Recognizing a basic patch on a Nocardia helix-turn-helix protein

A surface rich in arginine and lysine poses a problem for any binder. Its charges are well solvated, so covering them pays only if suitable partners replace the water, and the small polar and nonpolar residues between them offer little to grip. The target here, a helix-turn-helix domain-containing protein from Nocardia, presents such a mostly helical surface to a 122-residue nanobody. Structures and effects on binding all come from a prediction model and are presumably reasonable guesses, but none has been measured.

Target sequence: MERRARLRSRTALRDVMQARQMSVRTLAHRAGCGKSMIGLLRSGARTSCSADLAVRITTALSMPADDVFILDPEGAEALTRR

Starting nanobody: QVQLQESGGGLVQAGGSLRLSCAASGNIYSIDEMGWYRQAPGKERELVAGIFDDGSTFYADSVKGRFTISRDNAKNTVYLQMNSLKPEDTAVYYCAVDASTGRNPGRYYHYWGQGTQVTVSS

Predicted starting complex, target first:
């Protein structure tokens, strides 16, 4: 399983994109992902994505990933419980 | 500044259909994304559907297969065809666009309309 990330709030990506006057098209291009995914995350219709995508998005916005997303702990998917 | 004008809302019975329209006007240089959102009483505003200038679309899971978004780029107008309506679709529907103006053509803002009421009776 890939590591996951969640938006800190439903409006977190929208607020940053508004502050930077960043379009969905430009962010999708810079992050190397589909426009539909950025549109869904900005709107809050999706609140989760891969940690890798979260890092690419926040890098494109010149933001630390933790300012926009909550990242799942590393290695959580591999643990076996009794 | 960009202004959005919604129309087409109203009262309809469950299973029925409505078509919403939204025209964008003002000092528009470019429109990238156009979309529809909705807000029911006591709930947060949520995405319904979005469409880009190249025609690609995305939908909230709750409306896939029932609603269709489209746009007419020559008129700067976005439409929402709503079929198989349910009481749960009752909300104020808002148009929204990502647009740039002639003064700052590379910088985009997300503009909102005033909203139109859709009421679906059982």
């Amino acid at each position: 399983m890939e590591r996951r990330a969640r938006l800190r709030s439903r409006t977190a990506l929208r607020d940053v994109m508004q502050a930077r006057q960043m379009s969905v098209r430009t962010l999708a291009h810079r992050a190397g992902c589909g426009k539909s995914m950025i549109g869904l995350l900005r709107s809050g219709a999706r609140t989760s994505c891969s940690a890798d995508l979260a890092v690419r998005i926040t890098t494109a916005l010149s933001m630390p990933a933790d300012d926009v997303f909550i990242l799942d702990p590393e290695g959580a998917e591999a643990l076996t419980r009794r | 500044q960009v202004q959005l004008q919604e129309s087409g809302g109203g009262l309809v019975q469950a299973g029925g259909s409505l078509r919403l329209s939204c025209a964008a006007s003002g000092n528009i240089y470019s429109i990238d994304e156009m979309g529809w959102y909705r807000q029911a009483p006591g709930k947060e505003r949520e995405l319904v559907a979005g469409i880009f200038d190249d025609g690609s679309t995305f939908y909230a899971d709750s409306v896939k297969g029932r609603f269709t978004i489209s746009r007419d780029n020559a008129k700067n107008t976005v439409y929402l065809q709503m079929n198989s309506l349910k009481p749960e679709d009752t909300a104020v529907y808002y148009c929204a666009v990502d647009a740039s103006t002639g003064r700052n053509p590379g910088r985009y803002y997300h503009y909102w309309g005033q909203g139109t009421q859709v009421t679906v009776s059982s």

Numbering runs sequentially along each chain and follows no antibody scheme. In the starting complex, the nanobody's Asp32 (CDR1) and Asp53 (CDR2) form salt bridges with target Arg25, Glu33 (CDR1) and Asp98 (CDR3) with target Arg42, Asp54 (CDR2) with target Lys35, and framework Glu44 with target Arg10. CDR2 also supplies nonpolar contact, while CDR3 gathers around target Gln21. Each mutant of the nanobody is built on the current lead, initially this design, and compared with it.

The first mutant combines R107W and Y109L in CDR3, and predicted affinity decreases. The original arginine and tyrosine both lie against target Gln21 and hydrogen-bond to it. The mutant cannot be placed reliably on the target, so its contacts are unknown and neither mutation can be singled out.

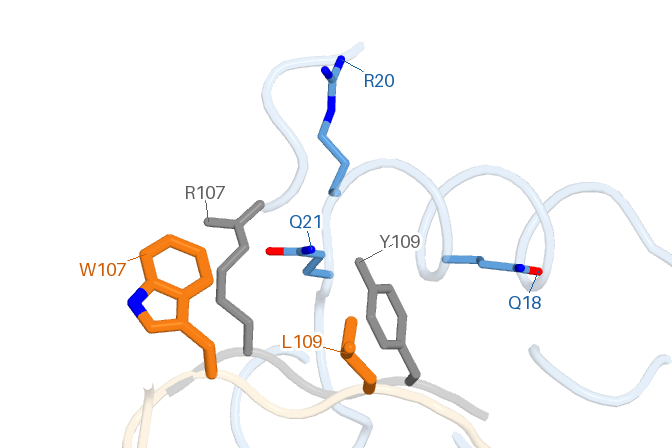
R107W and Y109L near target Gln18, Arg20 and Gln21, with old side chains in gray, new ones in orange and target residues in blue. Each close-up shows one of several predicted models, with close polar atoms joined by dashes; only those that persist from model to model count as bonds in the text.

D53E with F58I, both in CDR2, is predicted to be beneficial. The nanobody's Ile58 covers target Ser36, Gly39 and Leu40 as phenylalanine did, and a compact aliphatic group may suit this patch around a glycine. Glu53 only grazes target Arg25 in this model, and the framework salt bridge to target Arg10 disappears, so the contacts do not explain the gain. This mutant becomes the current lead.

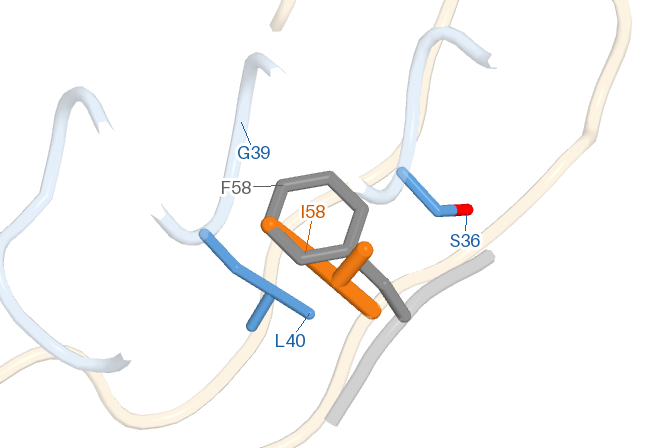
F58I against target Ser36, Gly39 and Leu40.

With R107G and Y109F, predicted affinity increases. Both side-chain hydrogen bonds to target Gln21 are lost, but the phenylalanine still rests on that residue and the nanobody's Asn104 now hydrogen-bonds to it. Glycine makes almost no contact, though it may let the loop settle, and it removes a positive charge near a basic target. Both mutations are carried forward.

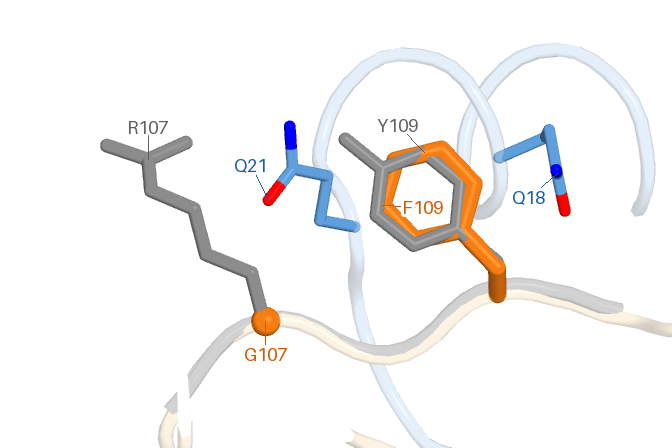
Y109F and R107G beside target Gln18 and Gln21.

G107Q with Y108E is predicted to be strongly deleterious, and no dependable complex emerges. In the current lead, Tyr108 makes a backbone-to-backbone hydrogen bond with target Gln21, leans on target Ser23 and hydrogen-bonds to target Arg25. Glutamate offers a complementary charge but no ring, and filling the space at the neighboring glycine may add to the cost.

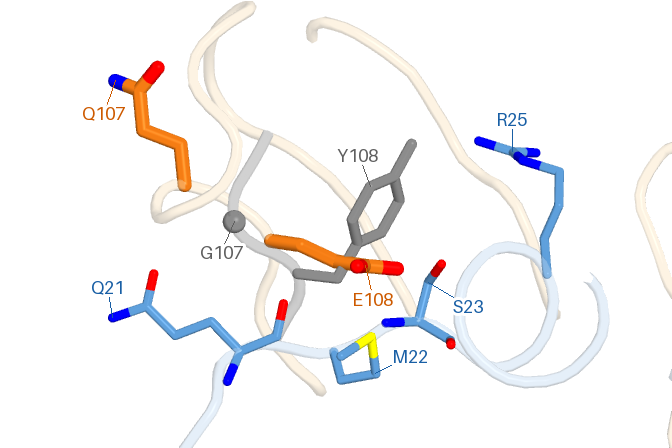
Y108E and G107Q laid onto the earlier pose, with target Gln21, Ser23 and Arg25.

Predicted affinity falls sharply for D32A with Y59G, and the binding mode becomes uncertain. In the current lead, Asp32 lies against target Ser23 and Arg25 and hydrogen-bonds to the backbone of target Val24 and Arg25, bonds that a methyl group cannot accept. The nanobody's Tyr59 hardly reaches target Leu40, but glycine there could loosen CDR2.

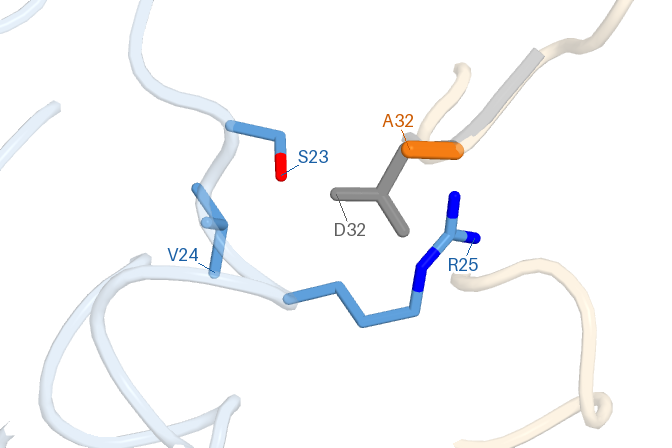
D32A laid onto the earlier pose, with target Ser23, Val24 and Arg25.

E53P with F109I is predicted to be deleterious. Proline gives up the salt bridge that Glu53 makes to target Arg25 in the current lead, and isoleucine only brushes target Gln21. The nanobody's Asp32 gains a hydrogen bond to target Ser23, but its Leu47, Ile58 and Asn104 lose contact with target Ala45, Leu40 and Gln21, respectively, suggesting a wider shift in fit.

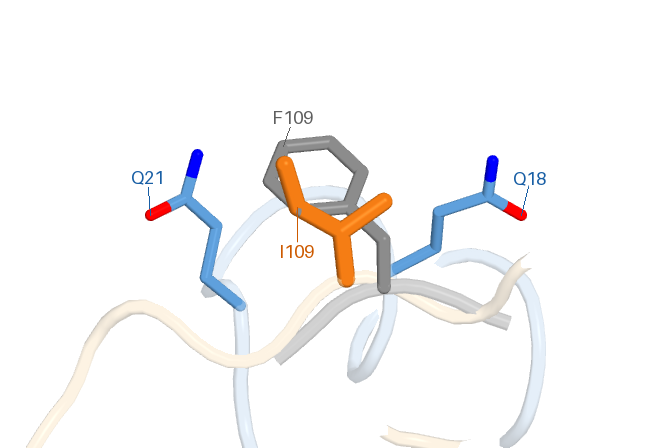
F109I near target Gln18 and Gln21.

G107Y and F109K together bring a large decrease in predicted affinity, with no trustworthy pose. Lysine replaces the ring that rested on target Gln21 with a positive charge, probably unwelcome on this basic surface, and tyrosine adds bulk where the current lead has no side chain.

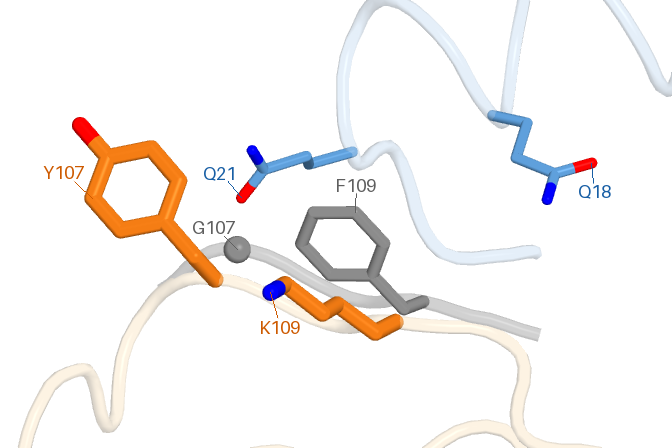
F109K and G107Y near target Gln18 and Gln21.

The mutant carrying I58V and G107P is predicted to be strongly deleterious, and its placement is unresolved. Valine has one carbon fewer with which to cover target Ser36, Gly39 and Leu40. Proline restricts the CDR3 backbone near target Gln21, where glycine allowed the most freedom. Either could be responsible.

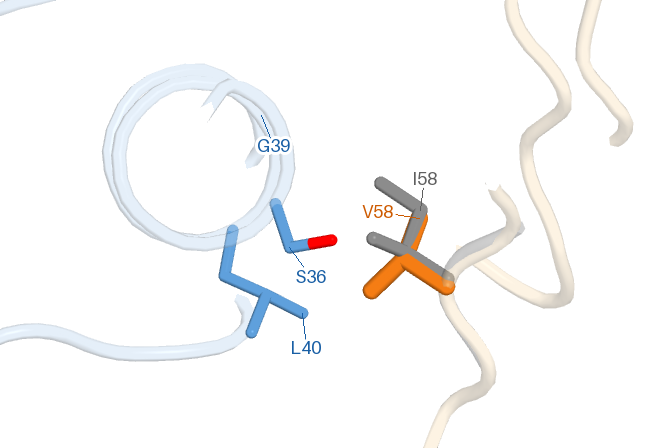
I58V laid onto the earlier pose, with target Ser36, Gly39 and Leu40.

For E33D with Y108E, predicted affinity drops steeply and the model finds no convincing complex. Aspartate keeps the charge of the nanobody's Glu33 but may fall short of target Arg42, and the ring over target Ser23 is again missing. Extra negative charge alone does not appear to be enough.

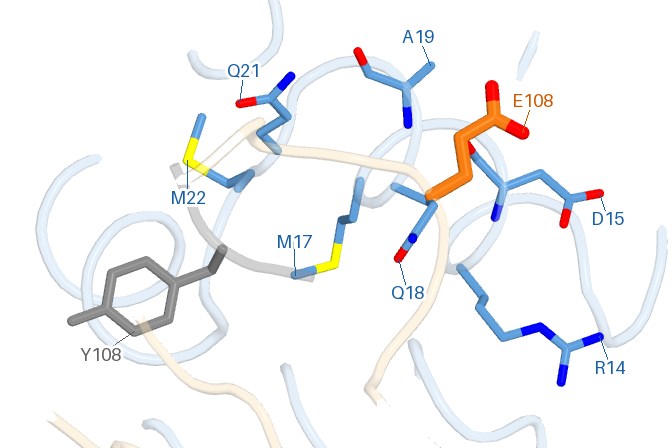
Y108E laid onto the earlier pose, with target residues including Gln18, Gln21 and Met22.

D54G with I58D is predicted to be highly deleterious, leaving the pose undefined. Glycine removes a salt bridge to target Lys35. Aspartate would put a carboxylate against target Gly39 and Leu40, which offer no charge to repay its desolvation.

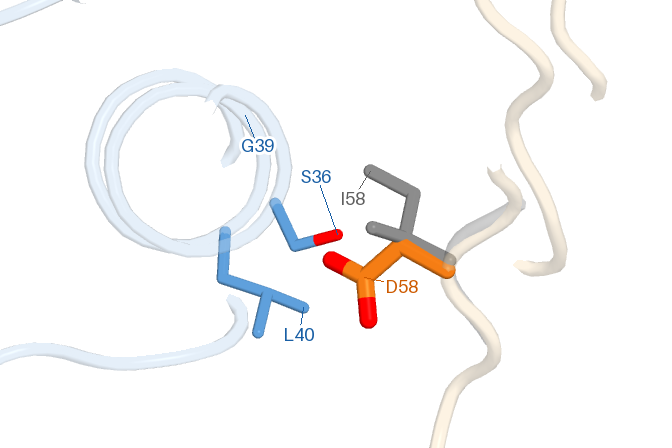
I58D laid onto the earlier pose, with target Ser36, Gly39 and Leu40.

Combining D32Q and D98T lowers predicted affinity greatly, and no reliable arrangement is found. Two carboxylates go at once, one bonded to the backbone of target Val24 and Arg25 and the other paired with target Arg42. Neutral polar groups are probably weak substitutes here.

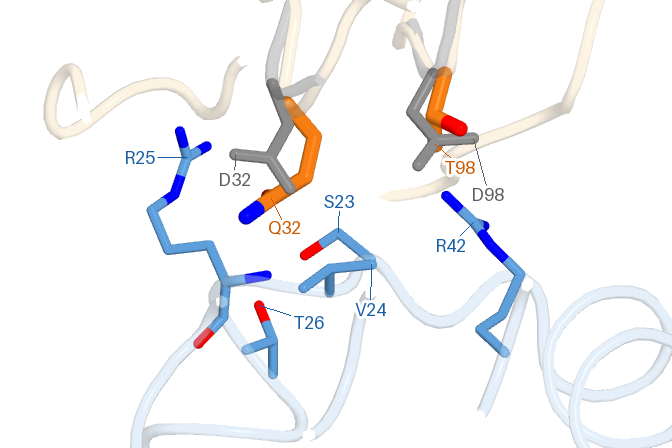
D32Q and D98T laid onto the earlier pose, with target Ser23, Val24, Arg25 and Arg42.

A large decrease in predicted affinity also follows D54Q with D98N, again without a well-defined complex. Amides can still hydrogen-bond, but they cannot form the salt bridges that the aspartates made with target Lys35 and Arg42, which suggests that at least one of these charges matters.

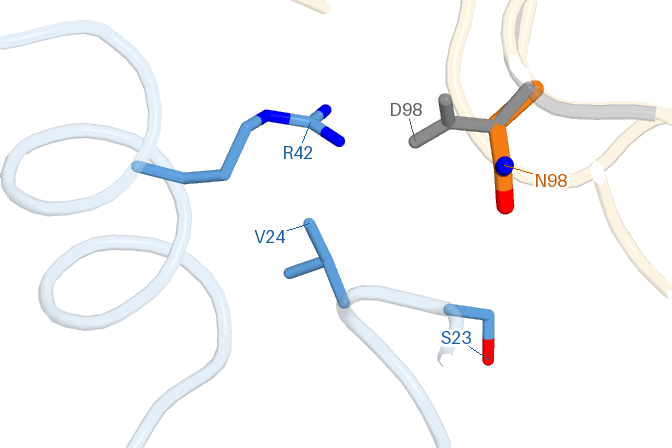
D98N laid onto the earlier pose, with target Ser23, Val24 and Arg42.

D32E with E33Q is predicted to be strongly deleterious, although the complex persists. The nanobody's Glu32 keeps the hydrogen bonds to the backbone of target Val24 and Arg25 and adds a salt bridge to the latter, and its Phe109 gains contact with target Gln18. Gln33, however, reduces a salt bridge with target Arg42 to a hydrogen bond. That lost charge is the likelier cause, though it is not tested alone.

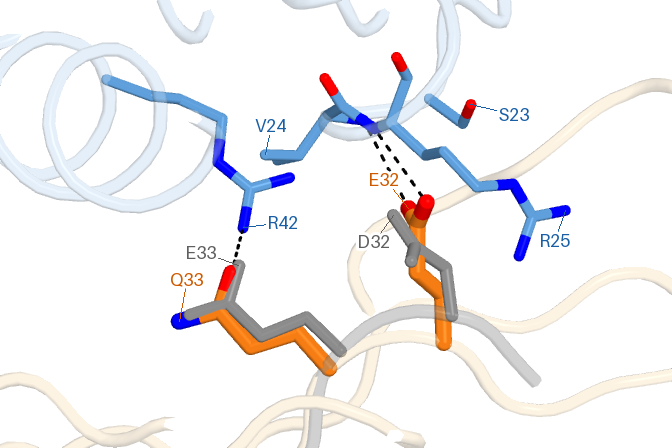
D32E and E33Q with target Ser23, Val24, Arg25 and Arg42.

With I58W and Y108N, predicted affinity decreases greatly and the nanobody has no settled position. Tryptophan may be too large for the patch at target Gly39, which accepts phenylalanine and isoleucine, while asparagine lacks the broad face that tyrosine laid on target Ser23.

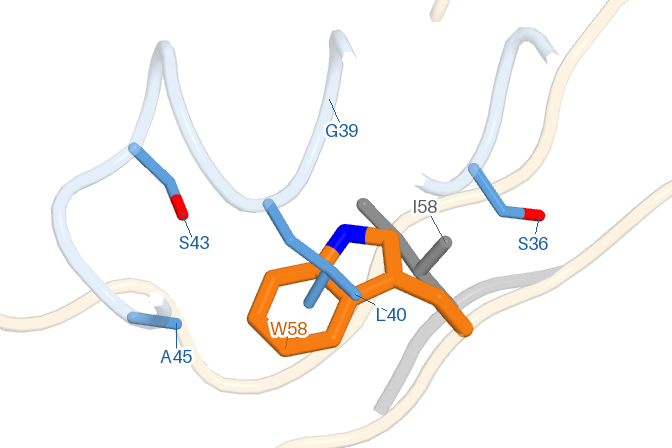
I58W laid onto the earlier pose, with target Ser36, Gly39, Leu40, Ser43 and Ala45.

F109L with H110Q, in CDR3, is predicted to be beneficial. Leucine touches both target Gln18 and Gln21, where phenylalanine met only Gln21, and glutamine preserves the backbone hydrogen bond that histidine made to target Gln18. The broader contact may explain the gain. The same leucine appeared in the first mutant, hinting that the neighboring tryptophan was the trouble there, though the backgrounds differ. This mutant becomes the current lead.

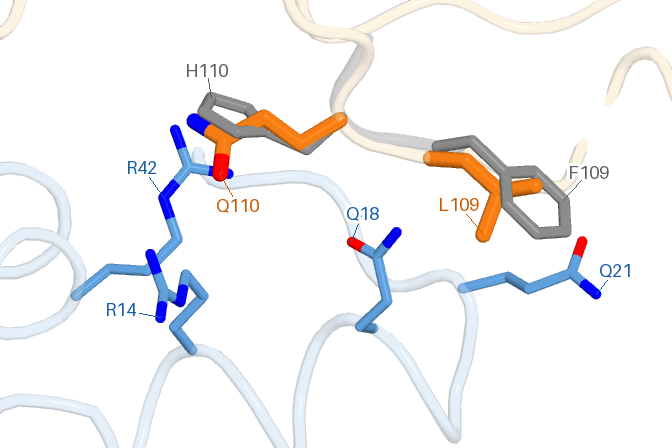
F109L and H110Q with target Arg14, Gln18, Gln21 and Arg42.

D32N with Y108Q causes a steep fall in predicted affinity, and the pose is no longer credible. Asparagine has nearly the shape of aspartate but should accept hydrogen bonds from the backbone of target Val24 and Arg25 more weakly. Glutamine once more removes the ring from target Ser23.

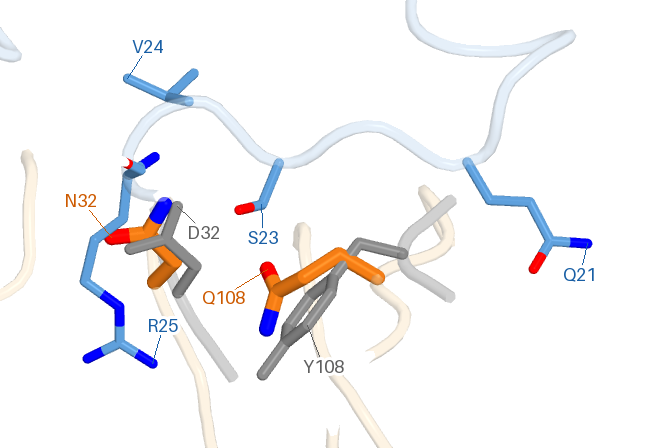
Y108Q and D32N with target Gln21, Ser23, Val24 and Arg25.

G102R with Y108F is predicted to be essentially neutral, and the current lead stands. Phenylalanine keeps the backbone hydrogen bond to target Gln21 and the contact with target Ser23, losing the hydrogen bond to target Arg25. The ring thus seems to matter more than the hydroxyl. CDR3 position 102 makes no persistent contact as either residue.

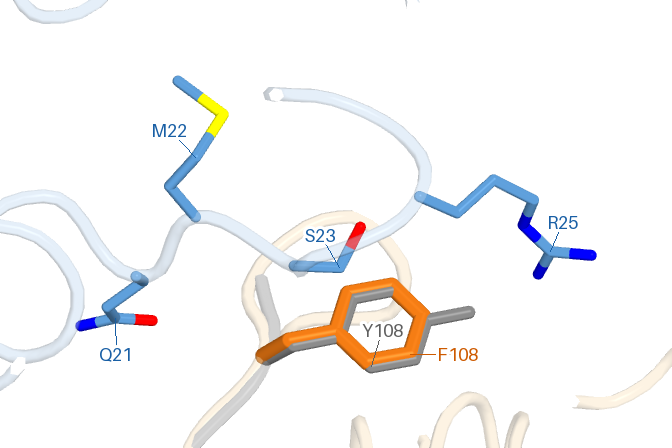
Y108F with target Gln21, Met22, Ser23 and Arg25.

Pairing D98E with G102R increases predicted affinity. The longer glutamate keeps the salt bridge to target Arg42 while also reaching target Ser23 and hydrogen-bonding to the backbone of target Val24. The nanobody's Asp32 trades its bonds to the target backbone for one to target Ser23, and its Glu53 switches from target Arg25 to Lys35. Since the new arginine still has no lasting contact, the glutamate is the more plausible source of the gain. Both mutations are kept.

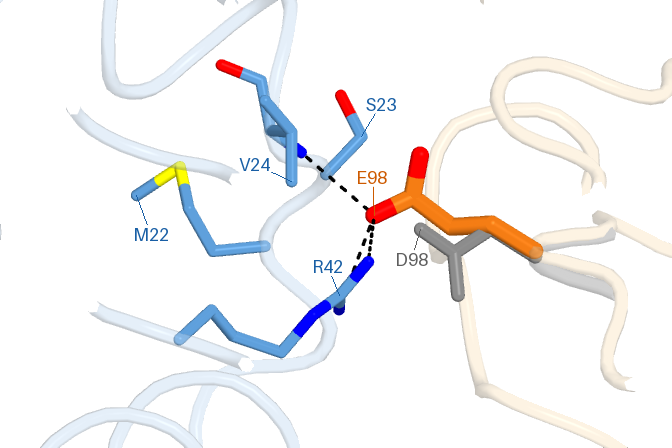
D98E with target Met22, Ser23, Val24 and Arg42.

D32S with T57D is predicted to be severely deleterious, and no clear complex results. In the current lead, Asp32 hydrogen-bonds to target Ser23 and forms a salt bridge with target Arg25, an ion pair that serine cannot make. The CDR2 threonine only skims target Ser36, so an aspartate there has no evident charged partner.

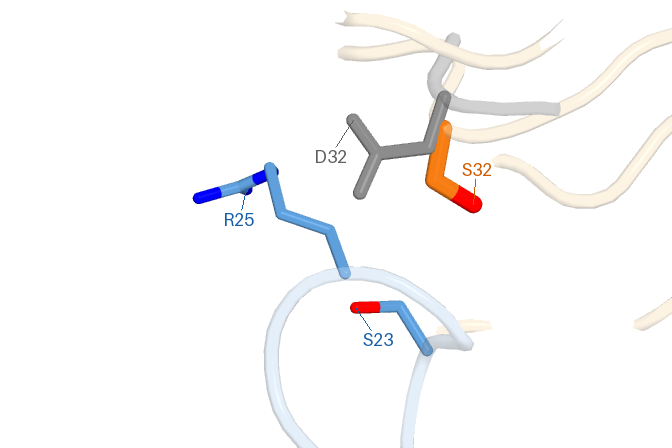
D32S laid onto the earlier pose, with target Ser23 and Arg25.

The best design overall carries D53E, F58I, D98E, G102R, R107G, Y109L and H110Q. Its predicted affinity is far higher than that of the starting nanobody, and its interface is modelled with confidence.

Final nanobody: QVQLQESGGGLVQAGGSLRLSCAASGNIYSIDEMGWYRQAPGKERELVAGIFEDGSTIYADSVKGRFTISRDNAKNTVYLQMNSLKPEDTAVYYCAVEASTRRNPGGYLQYWGQGTQVTVSS

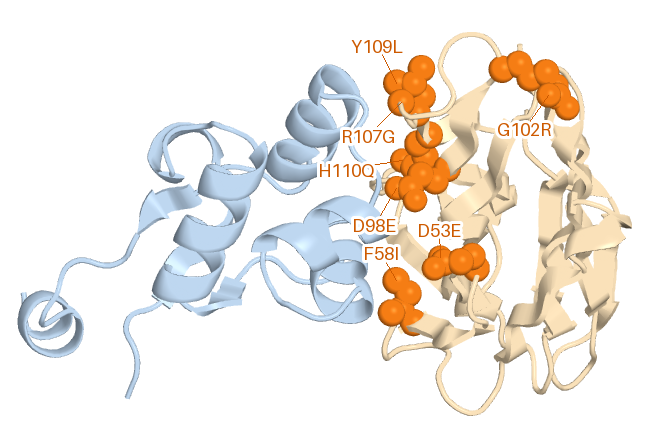
The whole final complex, with the target in pale blue, the nanobody in pale orange and side chains that differ from the start as orange spheres.

Because the mutations come in pairs, lessons about single positions remain inferences. The predictions favor carboxylates placed to meet the target's basic residues: Asp32 for target Arg25, Glu33 and Glu98 for target Arg42, Glu53 and Asp54 for target Lys35, and Glu44 for target Arg10. Among these charges they favor well-fitted nonpolar contact, with isoleucine at nanobody position 58 over target Gly39 and Leu40, an aromatic ring at 108 on target Ser23, and leucine at 109 against target Gln18 and Gln21. The nanobody's Tyr37, Leu47 and Phe52, never varied, add contact with target Ser43, Ala45, Val24 and Lys35, while its Asn104 and the backbone at 108 and 110 hydrogen-bond to the two target glutamines.

On the nanobody, the predictions favor glycine at 107 and argue against neutralizing the acids at 32, 33, 54 or 98, replacing the ring at 108 with a polar side chain, or putting charge at 58 or 109. In these models, negative charge serves best where it has both a partner and the length to reach it.